# Shaping a nanobody against a Spirochaetota glutaredoxin

A loop isoleucine, flanked by a lysine and a cysteine, marks a largely hydrophobic site on glutaredoxin from a Spirochaetota bacterium. Our binder is a nanobody, numbered sequentially like the target. Every structure here, and every gain or loss, is computed rather than measured.

Target: MEQSTFDINEITYYKSKICPKCIPASRFLKKLKEDYPGVKVNEVEILFHMKVVKEAGIHSIPVIEAAGKRFYKAPTREEFLPLIGIKA

Starting nanobody: EVQLQESGGGLVQAGGSLRLSCAASGSNIKYYNVGWYRQAPGKQREVVAVISRTGIIIYVDSVKGRFTISRDNAKNTVYLQMNSLKPEDTAVYYCNVALLNFGPEGEWGKGTLVTVSS

The two are predicted to dock like this:
């Protein structure tokens, strides 16, 4: 019943519907949410948020960000789960 | 490097239509995601519509069902068909590449002014 609290480190995902390179990152995050239902992902379609994206220093997509670390492709679970507070 | 030139703006009454053109030179438009953007007085430039290299299309919600983006490879041109125009569509319209390396956008052109009167 009780889930571990995973919201200590939010996940932000910068992507676009028109970005083919984003597909593997989207699949990683979809599978992650399926396996760990308490995980929350803030998805940002960059085309509608260009100012925020520029201010965040995003210069390419995809970007998966958690705990101040950025991944420019789907990370491994080994490197990612600790960042969001999930035991490996 | 691709250069893009806008045309087709003008004055139109609310409910009317215009077709904007974005003529490309220097490269084949098929290699680029191309977007139409607009800037109303006192507002930030915003995306209106984007067509990807593979034909995926995004519209901002305020224009869905009224505007249609398309490309014509034979003419090396991207179009924005604007129907059911409203006064809030009044803006300078620009075309530019989208998502190319997400690096510096090409320089913005002068754009083409669309004025929609009540």

That isoleucine is target I18, which all three of the binder's CDR loops initially touch. Each round makes swaps in the working design, the best binder so far.

## Round 1: I57T/G106S

I57 in CDR2 grazes target K17; G106 in CDR3 has no lasting contact. Is I57T/G106S an improvement?

Prediction: Yes, an improvement, and both swaps carry forward. T57 makes a backbone hydrogen bond to target K17, while binder I58 trades target I18 for E45. CDR2 may sit better, though neither swap is tested alone.

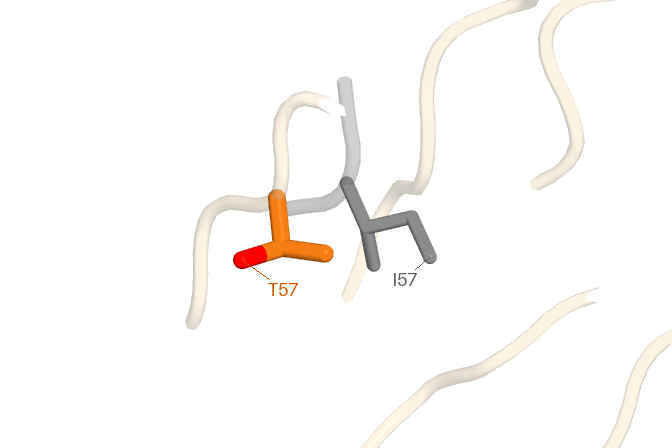
I57T, with the old side chain gray and the new orange; target residues, blue in other close-ups, are too distant to appear. These views use one predicted model apiece and draw its polar contacts as dashes; some don't hold up in repeat predictions, and the text doesn't count them.

## Round 2: V50W/T57K

In CDR2, V50 rests against target L47 and T57 bonds to target K17. Does V50W/T57K hold on as well?

Prediction: No, far less well. No reliable pose emerges; tryptophan may be too bulky for valine's place.

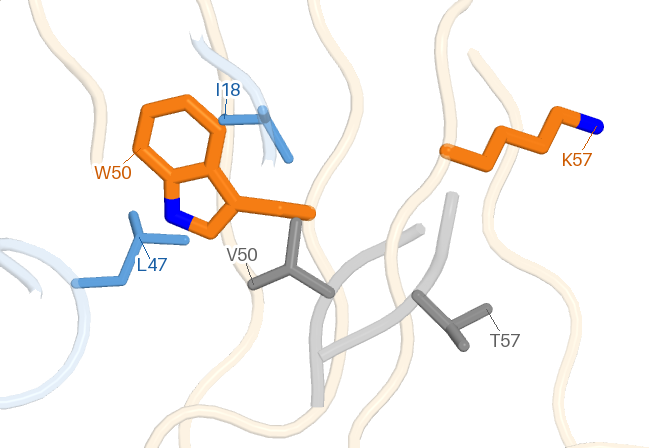
V50W/T57K beside target I18 and L47.

## Round 3: I56F/L100I

I56 in CDR2 touches target K17 and I18; L100 in CDR3 meets target I18, C19 and L47. Is I56F/L100I a stronger binder?

Prediction: No, much weaker, and its placement is uncertain. Both swaps stay hydrophobic, suggesting that shape matters too.

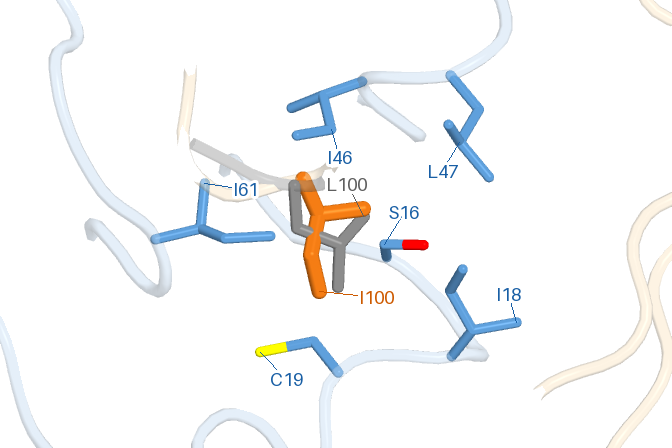
L100I among target S16, I18, C19, I46, L47 and I61.

## Round 4: V50W/L99F

V50 contacts target L47, while L99 in CDR3 brushes target M50. Does V50W/L99F bind more tightly or more loosely?

Prediction: Far more loosely, with no dependable pose. A second loss involving W50 hints at crowding near target L47.

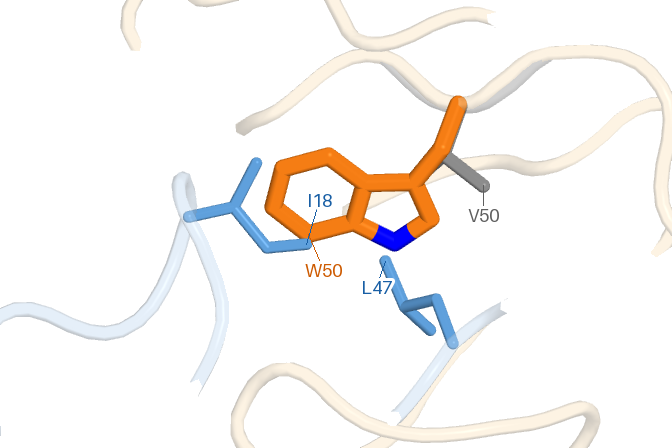
V50W overlaid on the earlier pose, near target I18 and L47.

## Round 5: Y59M/F102Y

Y59 in CDR2 skims target F48; F102 in CDR3 lies against target M50, V53, K54, I58 and H59. Does Y59M/F102Y strengthen, weaken or preserve binding?

Prediction: It weakens binding greatly. The pose is unresolved, but tyrosine's hydroxyl may suit this mostly nonpolar patch poorly.

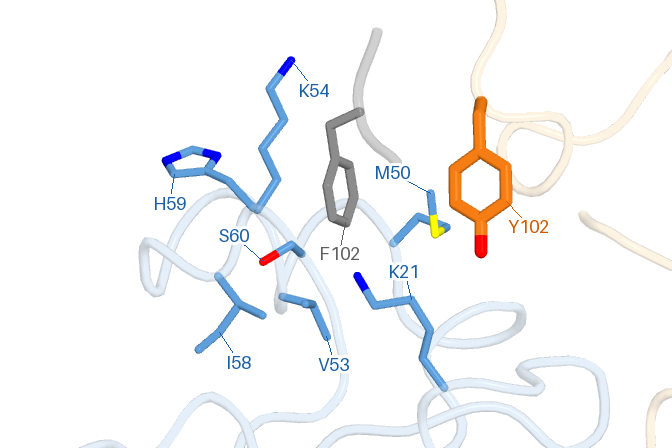
F102Y overlaid on the earlier pose, near target M50, V53, K54, I58 and H59.

## Round 6: L100Y/F102Y

L100 covers target I18, C19 and L47, and F102 occupies the patch around target V53. L100Y/F102Y: keep or toss?

Prediction: Toss; binding worsens. Y100 meets target I18, C19, I46 and I61, and binder N101 reaches target S60. Y102 forms a backbone-to-backbone hydrogen bond with target H59 but loses the ring's packing, probably a poor trade.

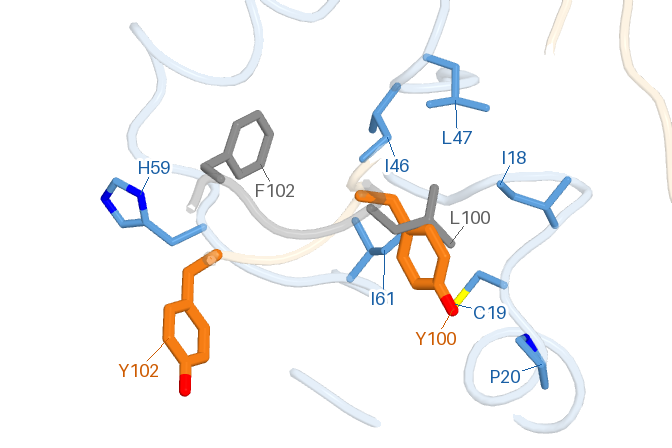
L100Y/F102Y with target I18, C19, I46, H59 and I61.

## Round 7: S52R/I58Q/Y59V

In CDR2, S52 touches target I18, binder I58 spans target K17, E45 and F48, and Y59 grazes that same F48. Does S52R/I58Q/Y59V improve on the working design?

Prediction: No, a large step backward, without a trustworthy pose. Arginine may crowd the target loop, and glutamine may weaken hydrophobic packing.

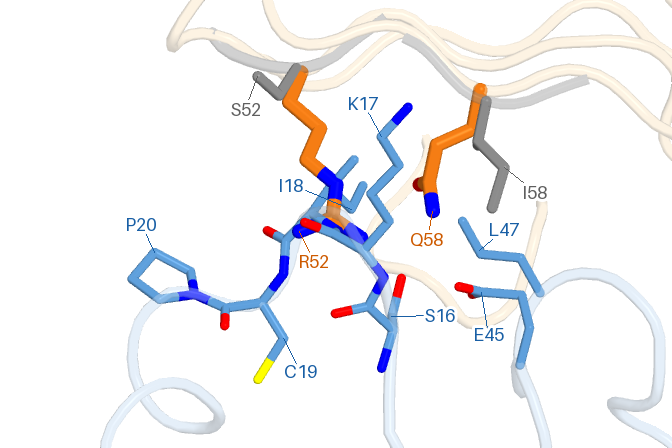
S52R and I58Q overlaid on the earlier pose, near target K17, I18 and E45.

## Round 8: V50Y/I58M

V50 leans on target L47, and binder I58 on target K17, E45 and F48. Does V50Y/I58M keep its grip?

Prediction: No, it holds far less well and cannot be placed reliably. Again, a large ring at position 50 may not fit.

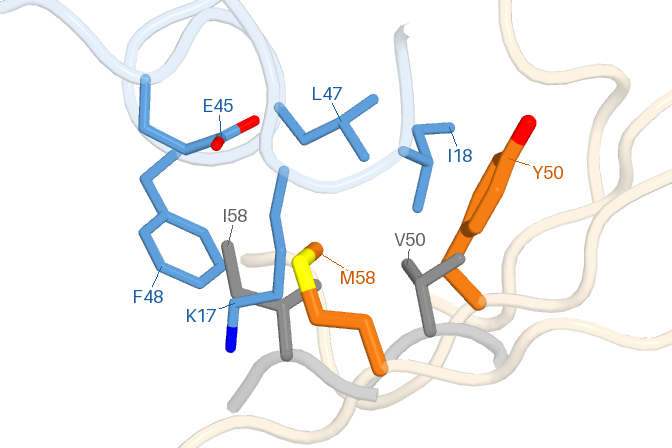
V50Y/I58M with target K17, I18, E45, L47 and F48.

## Round 9: Y59T/F102E

Y59 brushes target F48, while F102 nestles around target M50 and V53. Is Y59T/F102E stronger?

Prediction: No, much weaker. No clear pose results; burying glutamate's charge among nonpolar side chains would probably be costly.

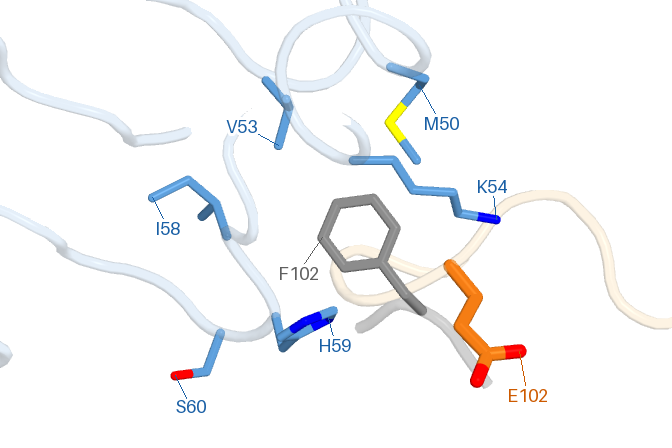
F102E beside target M50, V53, K54, I58, H59 and S60.

## Round 10: T54V/I58S/L100G

T54 in CDR2 has no stable contact. Binder I58 meets target K17, E45 and F48, and L100 meets target I18, C19 and L47. Is T54V/I58S/L100G tighter or looser?

Prediction: Far looser, with no convincing pose. Removing two hydrophobic side chains likely strips away too much packing.

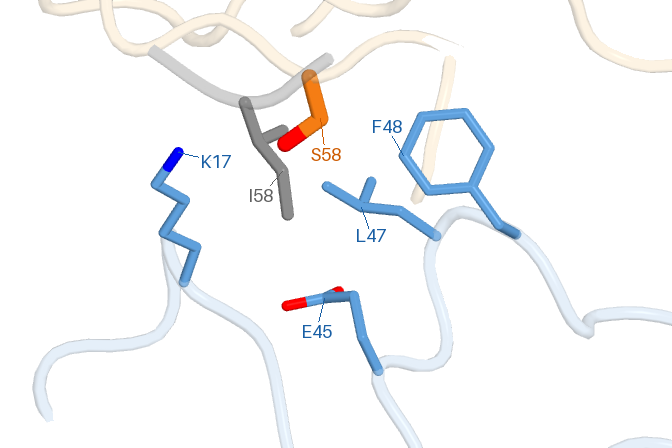
I58S near target K17, E45, L47 and F48.

## Round 11: T57I/I58A/L100R

T57 bonds to target K17; binder I58 and L100 cover patches including target F48 and I18, respectively. What does T57I/I58A/L100R do to binding?

Prediction: It weakens binding sharply. I57 retains the backbone bond, but A58 only skims the target and R100 loses steady contact. Binder L99 gains target I18, I46 and L47, apparently too little to compensate.

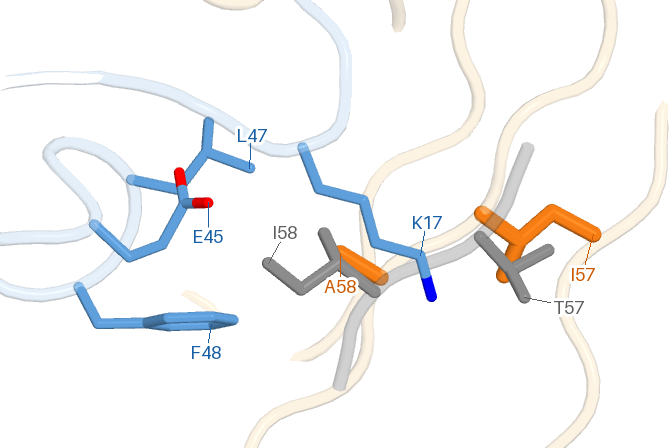
T57I and I58A near target K17, E45, L47 and F48.

## Round 12: I58L/A98F/N101F

Binder I58 touches target K17, E45 and F48. In CDR3, A98 has no lasting contact and N101 grazes target H59. I58L/A98F/N101F: keep or toss?

Prediction: Keep; binding improves, and all three enter the working design. L58 adds target L47, F98 meets target I18 and L47, and F101 spreads across target S16, I18, C19, I46, L47 and I61. Binder F102 gains target S60 and I61, while L100 leaves the interface. The rings plausibly cover this hydrophobic surface better, though the swaps' individual shares are unknown.

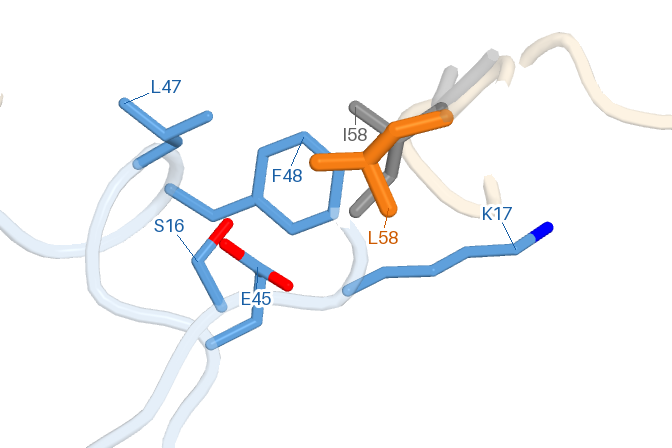
I58L with target S16, K17, E45, L47 and F48.

## Round 13: S52N/L100R

S52 rests on target I18; L100 now lacks steady contact. Is S52N/L100R an improvement?

Prediction: Yes, and both swaps carry forward. N52 keeps the packing on target I18 and hydrogen-bonds to its backbone, a possible source of the gain. R100 stays off the target, and is probably tolerated now because F98 and F101 cover leucine's former patch.

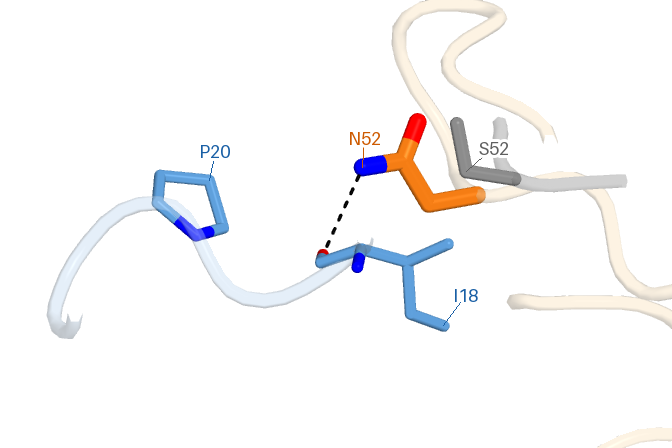
S52N beside target I18 and P20.

## Round 14: Y59N/F102W

Y59 skims target F48; F102 contacts target I46, M50, V53, K54 and I58 through I61. Does Y59N/F102W hold on as well?

Prediction: No, far less well. W102 keeps those partners and hydrogen-bonds to the backbone of target I58, while F98 loses target L47. These contacts do not readily explain so large a drop.

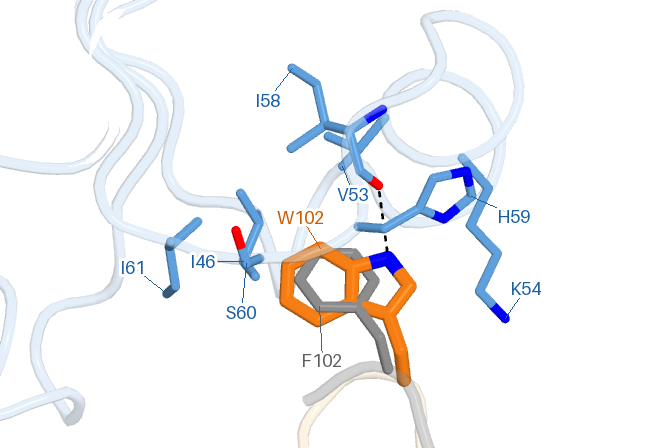
F102W among target I46, V53, K54 and I58 through I61.

## Round 15: I56S/L58F

I56 covers target K17 and I18; L58 meets target K17, E45, L47 and F48. Is I56S/L58F a stronger binder?

Prediction: No, much weaker, with its placement uncertain. Serine may offer too little surface, or phenylalanine too much bulk.

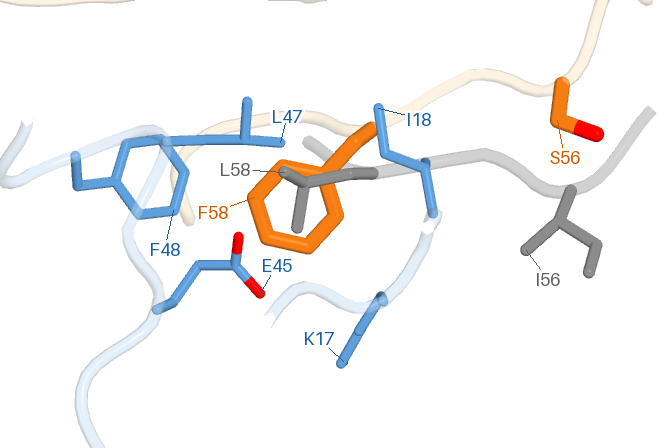
I56S/L58F near target K17, I18, E45, L47 and F48.

## Round 16: L58V/F101Y

L58 and F101 share target L47, and F101's other partners include target S16 and I18. Does L58V/F101Y bind more tightly or more loosely?

Prediction: Far more loosely. Both positions lose target L47, although V58 gains target I18. Y101 also loses target S16, and F102 loses target I61. Valine may be too short, and the hydroxyl may displace the ring.

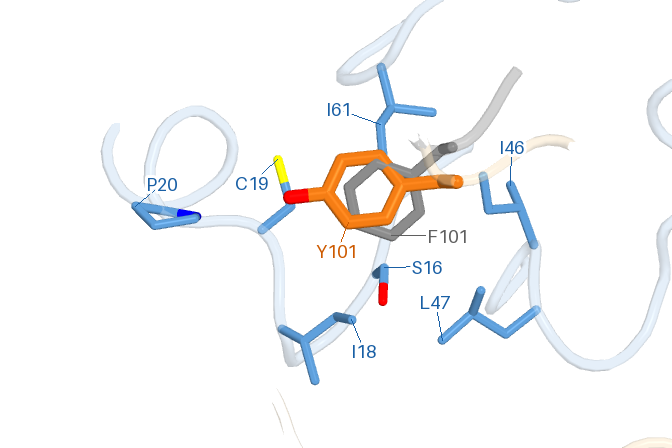
F101Y among target S16, I18, C19, I46, L47 and I61.

## Round 17: Y59Q/F101Y

Y59 brushes target F48, while F101 bridges the target's I18 loop and L47 helix. Does Y59Q/F101Y strengthen, weaken or preserve binding?

Prediction: It weakens binding greatly. Y101 hydrogen-bonds to the backbone of target I18 but loses target S16, I46 and L47. Binder F98 and F102 also shed packing, and the bond seemingly cannot repay these losses.

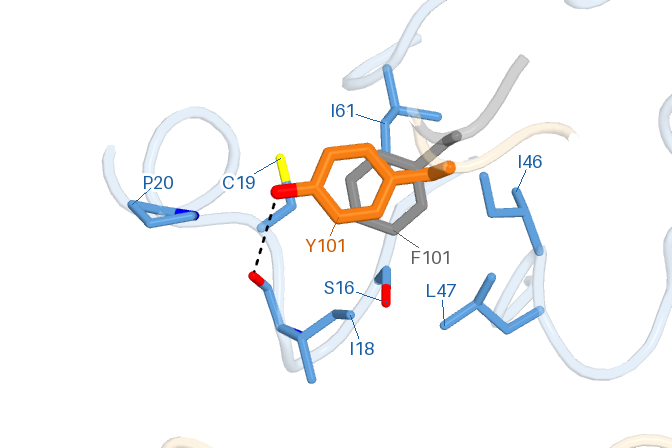
F101Y beside target I18, C19, P20, I46, L47 and I61.

## Round 18: Y59N/F102Y

Y59 grazes target F48, and F102 sits between the target's V53 helix and H59 loop. Y59N/F102Y: keep or toss?

Prediction: Toss; binding worsens greatly. Y102 hydrogen-bonds to the backbone of target H59 and S60 but packs only against H59, and F101 loses target S16. Lost hydrophobic contact is a likely cause, though Y59N may contribute.

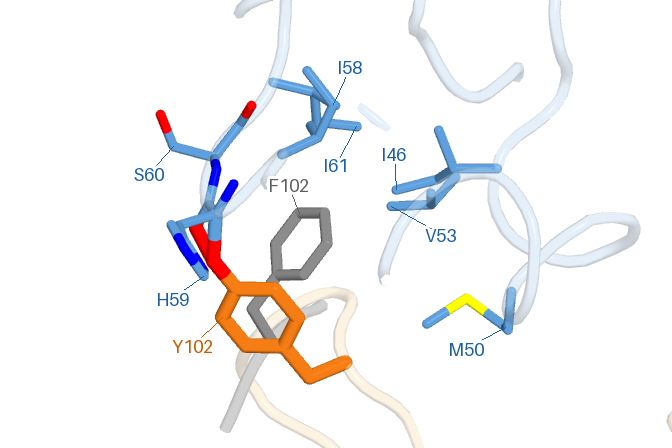
F102Y with target I46, M50, V53 and I58 through I61.

## What this target wants

The best design, predicted to bind far better than the start, carries S52N/I57T/I58L/A98F/L100R/N101F/G106S.

Final nanobody: EVQLQESGGGLVQAGGSLRLSCAASGSNIKYYNVGWYRQAPGKQREVVAVINRTGITLYVDSVKGRFTISRDNAKNTVYLQMNSLKPEDTAVYYCNVFLRFFGPESEWGKGTLVTVSS

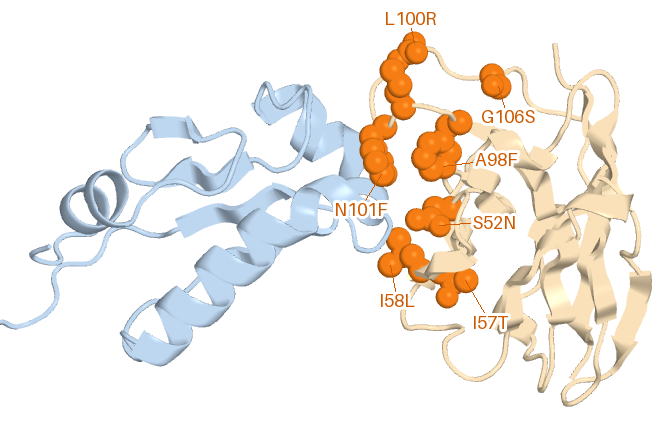
The final complex, with the target pale blue, the binder pale orange and changed side chains as orange spheres.

The predictions favor phenylalanines in CDR3: F98 on target I18 and L47, F101 across target I18, C19, I46, L47 and I61, and F102 around target M50, V53 and I58. In CDR2 they favor aliphatic side chains, with V50 on target L47, I56 on target K17 and I18, and L58 reaching from target K17 to F48. Binder N52 and T57 add hydrogen bonds to the target's K17–I18 loop, while framework V47 and V60 cover target F48.

They disfavor variants with large rings at binder position 50, small or polar residues at 58, tyrosine at 101, or replacements for I56, Y59 or F102, though each was tested only alongside other swaps. Above all, they favor hydrogen bonds that leave the hydrophobic packing intact.